# Designing a minibinder against a polymerase beta nucleotidyltransferase domain-containing protein

A phenylalanine in a helix near the end of the target chain stands out at this site, with side chains from the binder's third and fifth helices gathered around it. The target is a polymerase beta nucleotidyltransferase domain-containing protein, or possibly one domain of it, and the binder has 94 residues. All structures and binding changes here are computed, not measured.

Target sequence: MEEIFLTKERIKILKAIIFKESAVSVNAIANHLEISKGLVSKYLNILTKRGIAKIVNGKFTITNSAFVKGIKILLNLDSIKTSIFKKYAFVKSAGLYGSCARGGNNEESDVDLWVRVSGVTEDKMASLSSMLSKKIKSVKVLFLTDEKIEKLKKEDALFYYSLAFGSIIIYGDKQDVQL

Starting binder: GEEFEELLEEFRKLRPKMNSNNKILKKFLDKFEKAMEEFKDNNDPDPIEEVFQEFATKEFLIKLIKSGDEEELLEVIAFMQKVREFIIEFQKKQ

Structure prediction before any mutation:
């Protein structure tokens, strides 16, 4: 974390590049973030020495390593503020799934959330979905009731297992997080 | 299978590289290895699912960040993803 996460400027540079699949230049990042070219260049070379980035034709690309996936996961978790769920008594638990939970996401990826609910009306779920969309770019919310979870187990076991084993739990008490 | 035994041996080689004084990390590593051994022996994924329900959580990962070396955290996350992907693929074939 020292070399990778030391300063707010370094975190800004990291966030600007790590989800990109295309090569980026020092100049493009420096101009976009309004950070000195020297600072950006120094940091991108640190990322390259650590195997997070590589240089191709004078530009930097992000590697597809397990280490990069771990960094993406931590950044994705940090970007999701879970205090919103406390305002909705019908929410039992929530989890991140899909590419964001695997650390395989890019700038165009959806943020896949499941939200386990109980005793709730459609208009209250729509209110929560609207609020999440305002706070999380490209979020897709899957509401799960106990009935829907049991149906998935029986009729779409592959998707059920992708949720059960592929999720990172972001909200809920221990008794409510097991799907 | 032989592929999962290789994964378990990879984990056993990873453990000595981790900070043994980090009690939160040690608790995870002990439970995870035991769950992996149970899967190796009987192909039952339930113990691994239970470990993930306790440790693949925002709460646990934040605690680990606060208590441990960030490089160790990234190695733990990466290995959890390897096992997670293996189990999902194994279940698709069943």

That phenylalanine is target Phe165. Elsewhere, the binder's loop between helices 3 and 4 pairs with the backbone of target Ile169, and the early part of helix 5 lies along the target helix bearing Phe67. Each step edits the working design, meaning the best binder so far.

Step 1. Lysine 92 to leucine leaves predicted binding about unchanged, and lysine stays. This helix 5 lysine rests against target Leu158. Leucine keeps that contact and adds Ala157, but the extra nonpolar packing brings no evident benefit.

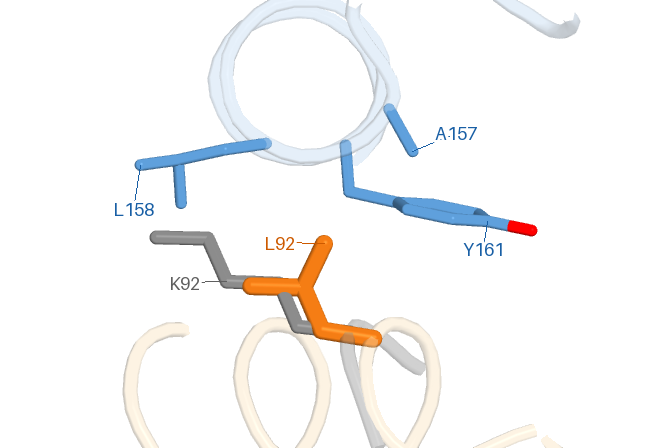
Lysine 92 to leucine near target Ala157, Leu158 and Tyr161, with the old binder laid onto the new pose (old side chain gray, new one orange, target residues blue). In every panel, a dashed line is a polar contact in that particular model; the discussion ignores those that don't recur across predictions.

Step 2. Glutamine 91 to valine improves predicted binding and enters the working design. Both side chains meet target Tyr161 from helix 5, and a compact nonpolar group may suit that ring better than an amide. Binder Glu49 also gains a hydrogen bond to target Tyr160.

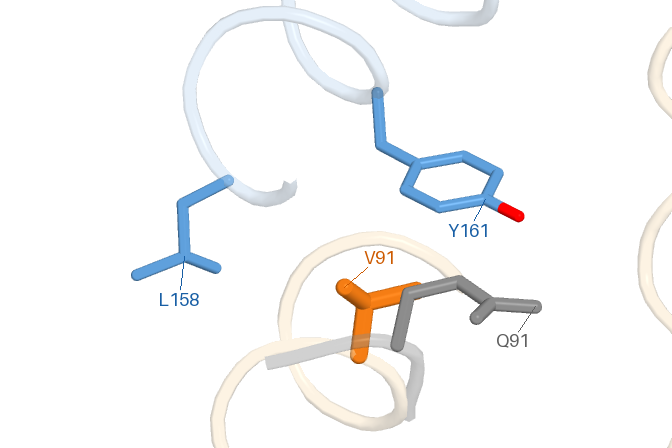
Glutamine 91 to valine, with target Leu158 and Tyr161.

Step 3. Alanine 56 to isoleucine is predicted to be tolerated, with no real gain, and is not kept. This loop position retains its backbone hydrogen bond to target Ile169. Isoleucine adds packing against target Ile168, and binder Leu61 reaches target Leu77, yet the backbone pairing may be what matters here.

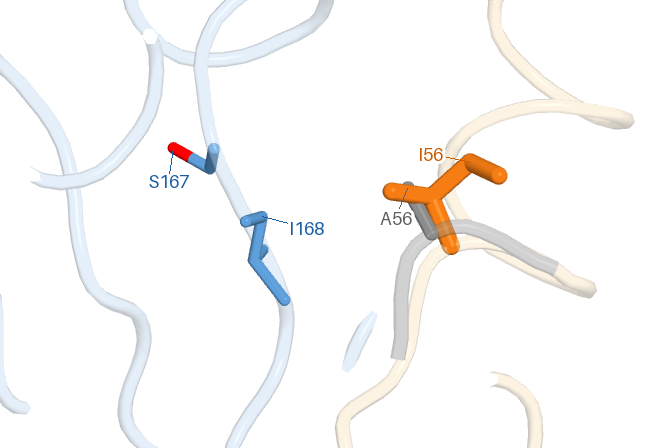
Alanine 56 to isoleucine, beside target Ser167 and Ile168.

Step 4. Lysine 58 to proline is predicted to be severely damaging and is dropped. In helix 4, the lysine hydrogen-bonds to the backbone of target Leu77 and Ile80, touches Ile170 and pairs its own backbone with Ile169. The proline variant cannot be placed reliably on the target. A plausible cause is that proline has neither lysine's amino group nor a backbone NH to donate.

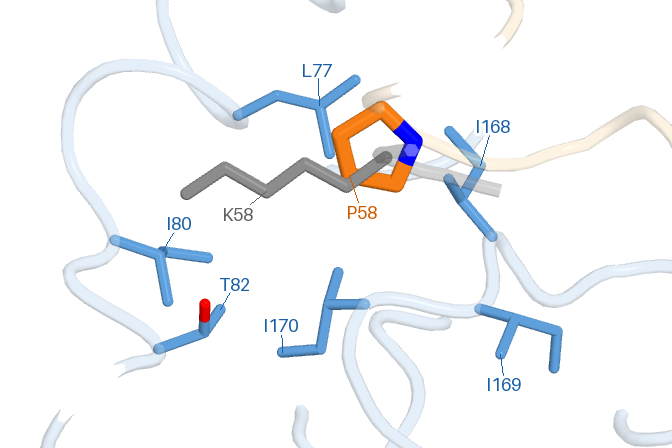
Lysine 58 to proline, with target Leu77, Ile80, Ile169 and Ile170.

Step 5. Glutamate 49 to aspartate reduces predicted binding, so glutamate remains. From helix 3, it hydrogen-bonds to target Tyr160 and lies against Ala164 and Phe165. Aspartate keeps only Phe165. With the same charge but one carbon fewer, it probably lacks the reach.

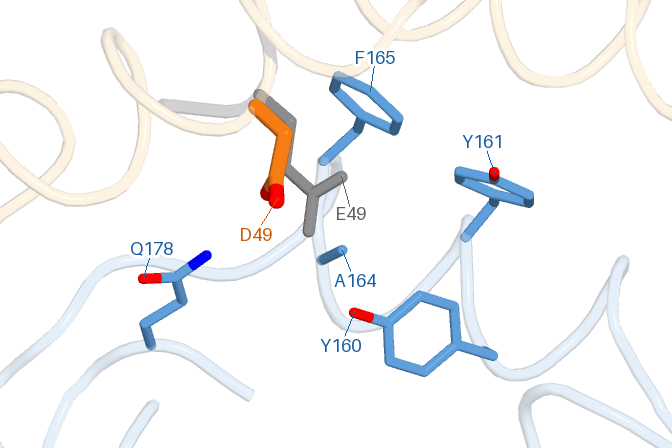
Glutamate 49 to aspartate, near target Tyr160, Ala164 and Phe165.

Step 6. Arginine 84 to asparagine is expected to hurt and is set aside. The arginine extends from helix 5 across target Phe165 and Gly166, while asparagine loses Gly166. Glycine leaves the target's backbone exposed, and a short amide may cover it poorly.

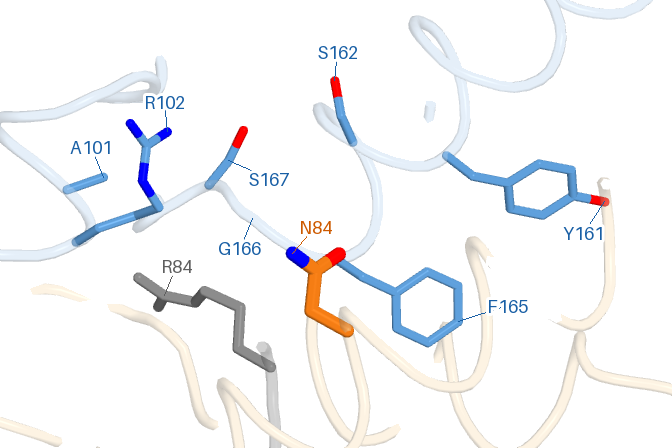
Arginine 84 to asparagine, with target Arg102, Phe165 and Gly166.

Step 7. Isoleucine 48 to leucine greatly improves predicted binding and is carried forward. Either isomer contacts target Phe165 from helix 3, but new packing appears nearby: binder Pro45 on target Tyr161, binder Glu49 on target Tyr160, and binder Val91 on target Ala157. Leucine branches farther from the backbone and suits helices better, which may let the whole patch settle.

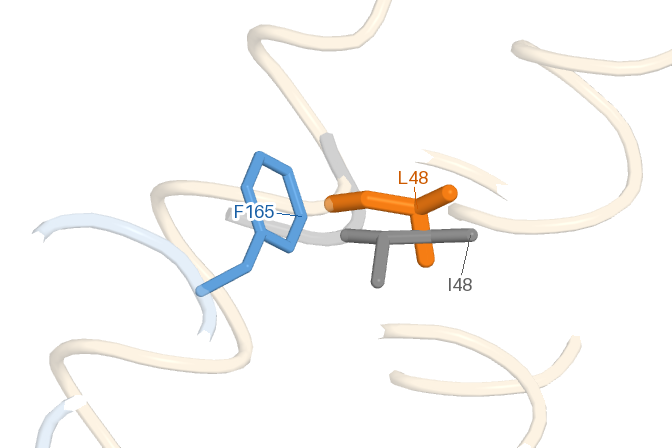
Isoleucine 48 to leucine, beside target Phe165.

Step 8. For threonine 57 to isoleucine, the predicted effect is strongly negative, and threonine stays. This loop residue sits against target Ile169, whereas isoleucine only grazes Ile169 and Val177. Binder Gln53 gains a hydrogen bond to the backbone of target Leu179, but binder Leu73 and Ile77 lose target Leu74. The bulkier side chain may disturb how the binder sits.

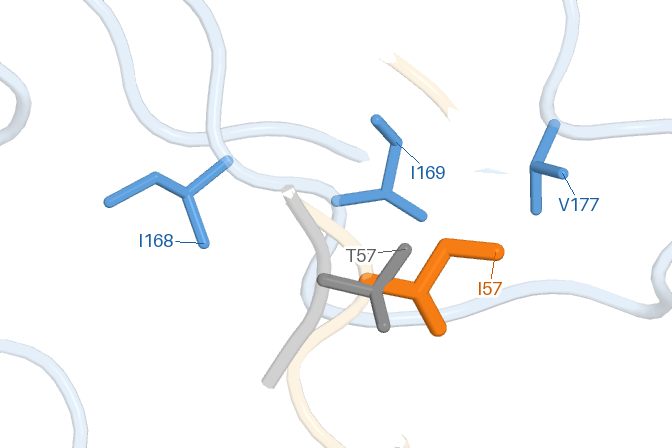
Threonine 57 to isoleucine, with target Ile168, Ile169 and Val177.

Step 9. Lysine 92 to proline sharply reduces predicted binding and is discarded. Proline adds target Ala157 and Tyr161 to the Leu158 contact. However, binder Pro45 loses target Tyr161 and Phe165, and binder Glu49 stops packing against target Tyr160. Since leucine is tolerated here, distortion of helix 5 is a likelier cause than lost charge.

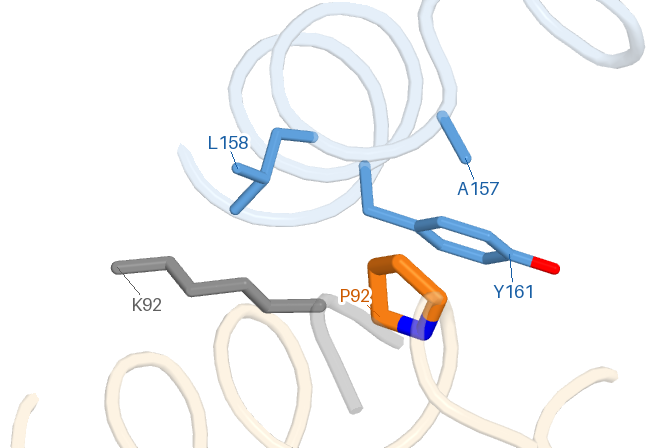
Lysine 92 to proline near target Ala157, Leu158 and Tyr161, with the old binder laid onto the new pose.

Step 10. Arginine 84 to lysine is expected to hurt considerably and is not adopted. Arginine now also lies against target Arg102, despite their like charges. Lysine retains Phe165 and Gly166 but leaves Arg102, and binder Glu71 loses target Phe67. Positive charge alone seems insufficient, and arginine's broad, flat end may matter more.

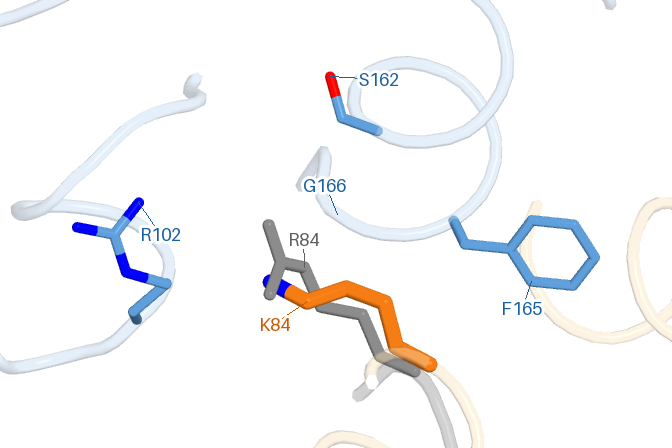
Arginine 84 to lysine, among target Arg102, Ser162, Phe165 and Gly166.

Step 11. Glutamate 49 to aspartate, repeated with binder Leu48 present, has a large negative predicted effect and is again dropped. Aspartate holds target Phe165 but gives up Ala164 and both the hydrogen bond and the packing with Tyr160. The penalty may be greater because glutamate now has more contact to lose.

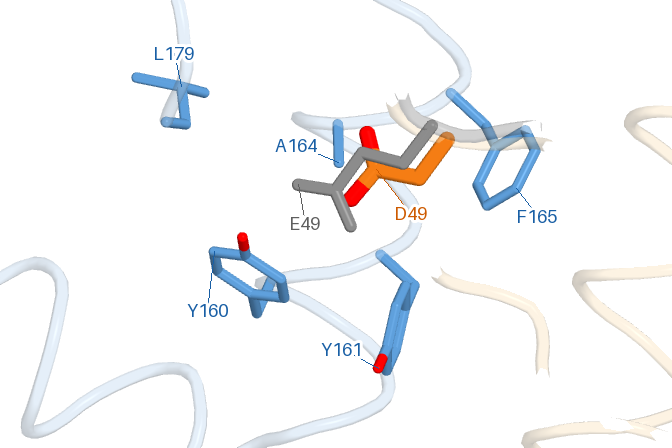
Glutamate 49 to aspartate, with target Tyr160, Tyr161, Ala164 and Phe165.

Step 12. Leucine 74 to phenylalanine is predicted to be advantageous and joins the working design. This helix 5 leucine touches target Met1, Phe67, Gly70 and Ile71. The ring keeps these and reaches the target's own Leu74, plausibly filling the space over Gly70. Farther away, binder Asp46 gains a salt bridge to target Lys153 and a hydrogen bond to target Tyr161, while binder Leu73 and Ile77 lose target Leu74, so the effect may not be purely local.

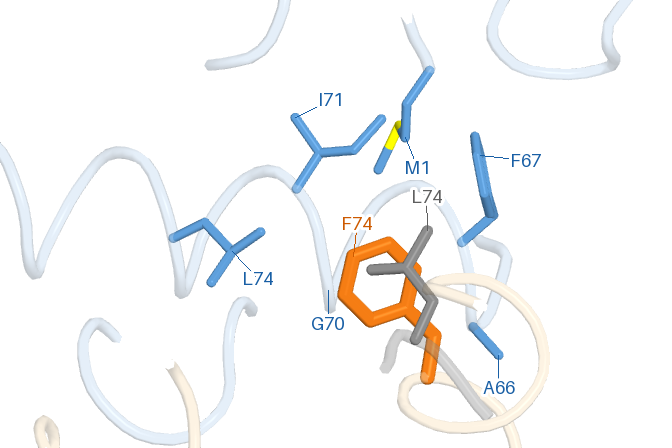
Binder leucine 74 to phenylalanine, with target Met1, Phe67, Gly70, Ile71 and Leu74.

Step 13. With glutamine 53 to serine, predicted binding is essentially unchanged, and glutamine stays. Both touch target Gln178 from helix 3, but serine lacks the hydrogen bond to the backbone of Leu179. That bond, at the tip of the target chain, may contribute little, or shifts elsewhere may offset its loss.

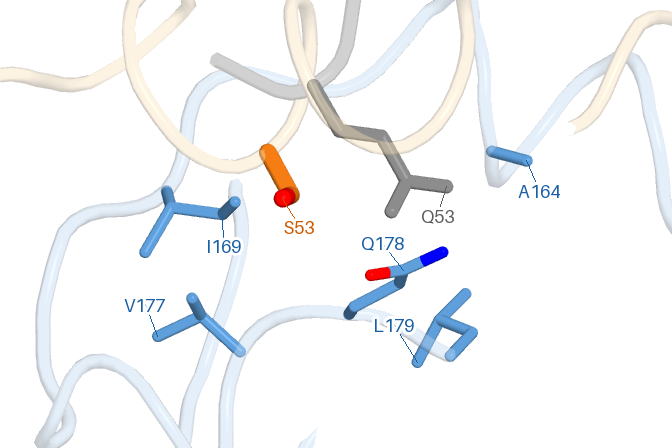
Glutamine 53 to serine, near target Val177, Gln178 and Leu179.

Step 14. Arginine 84 to histidine is predicted to be tolerated without advantage and is not retained. Histidine still covers target Phe165 and Gly166. Arginine's current hydrogen bond to the backbone of target Ser162 disappears, as do the polar contacts of binder Asp46, but so does the like-charge approach to target Arg102. A flat ring may replace arginine's end better than lysine or asparagine does, although those edits start from different designs.

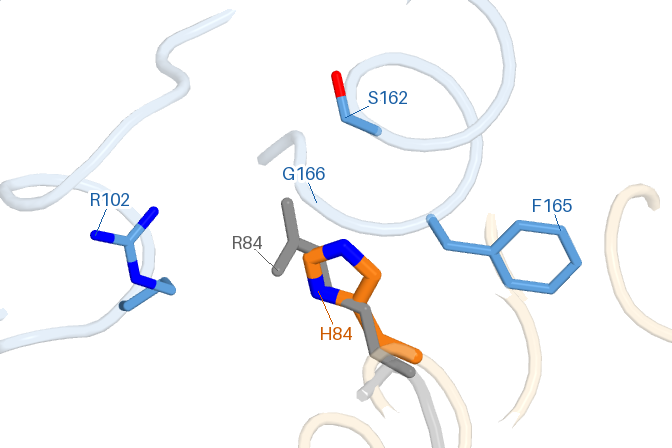
Arginine 84 to histidine, with target Arg102, Ser162, Phe165 and Gly166.

Step 15. Leucine 48 to lysine is predicted to be highly damaging, so leucine remains. Lysine leaves target Phe165 for Gln178, and the binder shifts. Binder Pro45 loses target Tyr161 and Phe165, and binder Asp46 loses its salt bridge. Burying a charge against the aromatic ring is probably too costly.

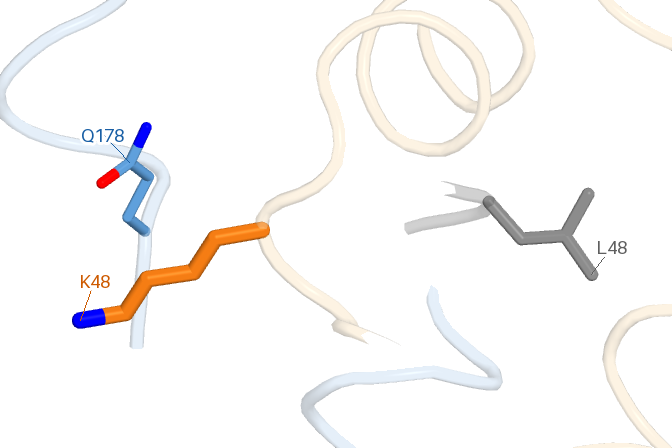
Leucine 48 to lysine near target Gln178, with the old binder laid onto the new pose.

Step 16. Isoleucine 87 to valine has a roughly neutral predicted effect, and isoleucine stays. Both reach target Phe165 from helix 5, suggesting that the extra carbon is dispensable.

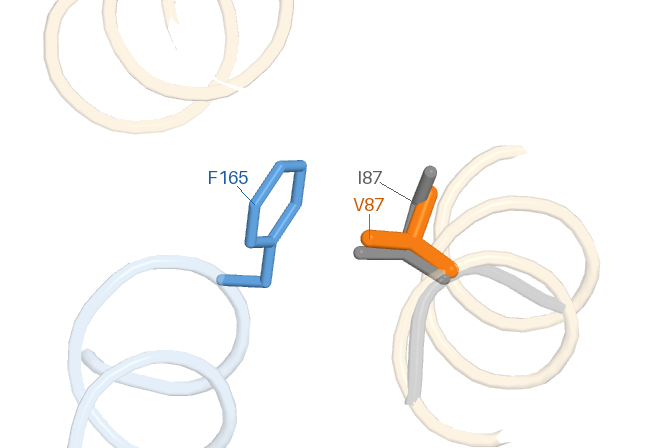
Isoleucine 87 to valine, beside target Phe165.

The best design combines glutamine 91 to valine, isoleucine 48 to leucine and leucine 74 to phenylalanine. Its predicted binding is greatly improved over the start, and its interface is modelled with confidence.

Final binder: GEEFEELLEEFRKLRPKMNSNNKILKKFLDKFEKAMEEFKDNNDPDPLEEVFQEFATKEFLIKLIKSGDEEELFEVIAFMQKVREFIIEFVKKQ

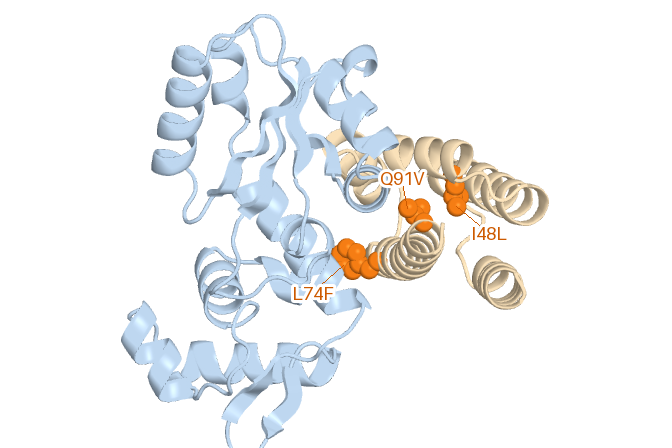
The whole final complex, with the target pale blue, the binder pale orange and side chains that differ from the start as orange spheres.

The predictions favor a binder that surrounds target Phe165 and Tyr161 with well-fitted nonpolar side chains, notably leucine at binder position 48 and valine at 91. Binder position 49 benefits from glutamate's reach to target Tyr160, position 84 from arginine or histidine over target Phe165 and Gly166, and position 74 from phenylalanine over target Gly70. Along the target's Ile169 strand, they favor keeping the backbone pairing and binder Thr57 and Lys58.

Binder positions 53, 56, 87 and 92 allow some variation. The predictions argue against proline at 58 or 92, lysine at 48, isoleucine at 57, aspartate at 49, and lysine or asparagine at 84.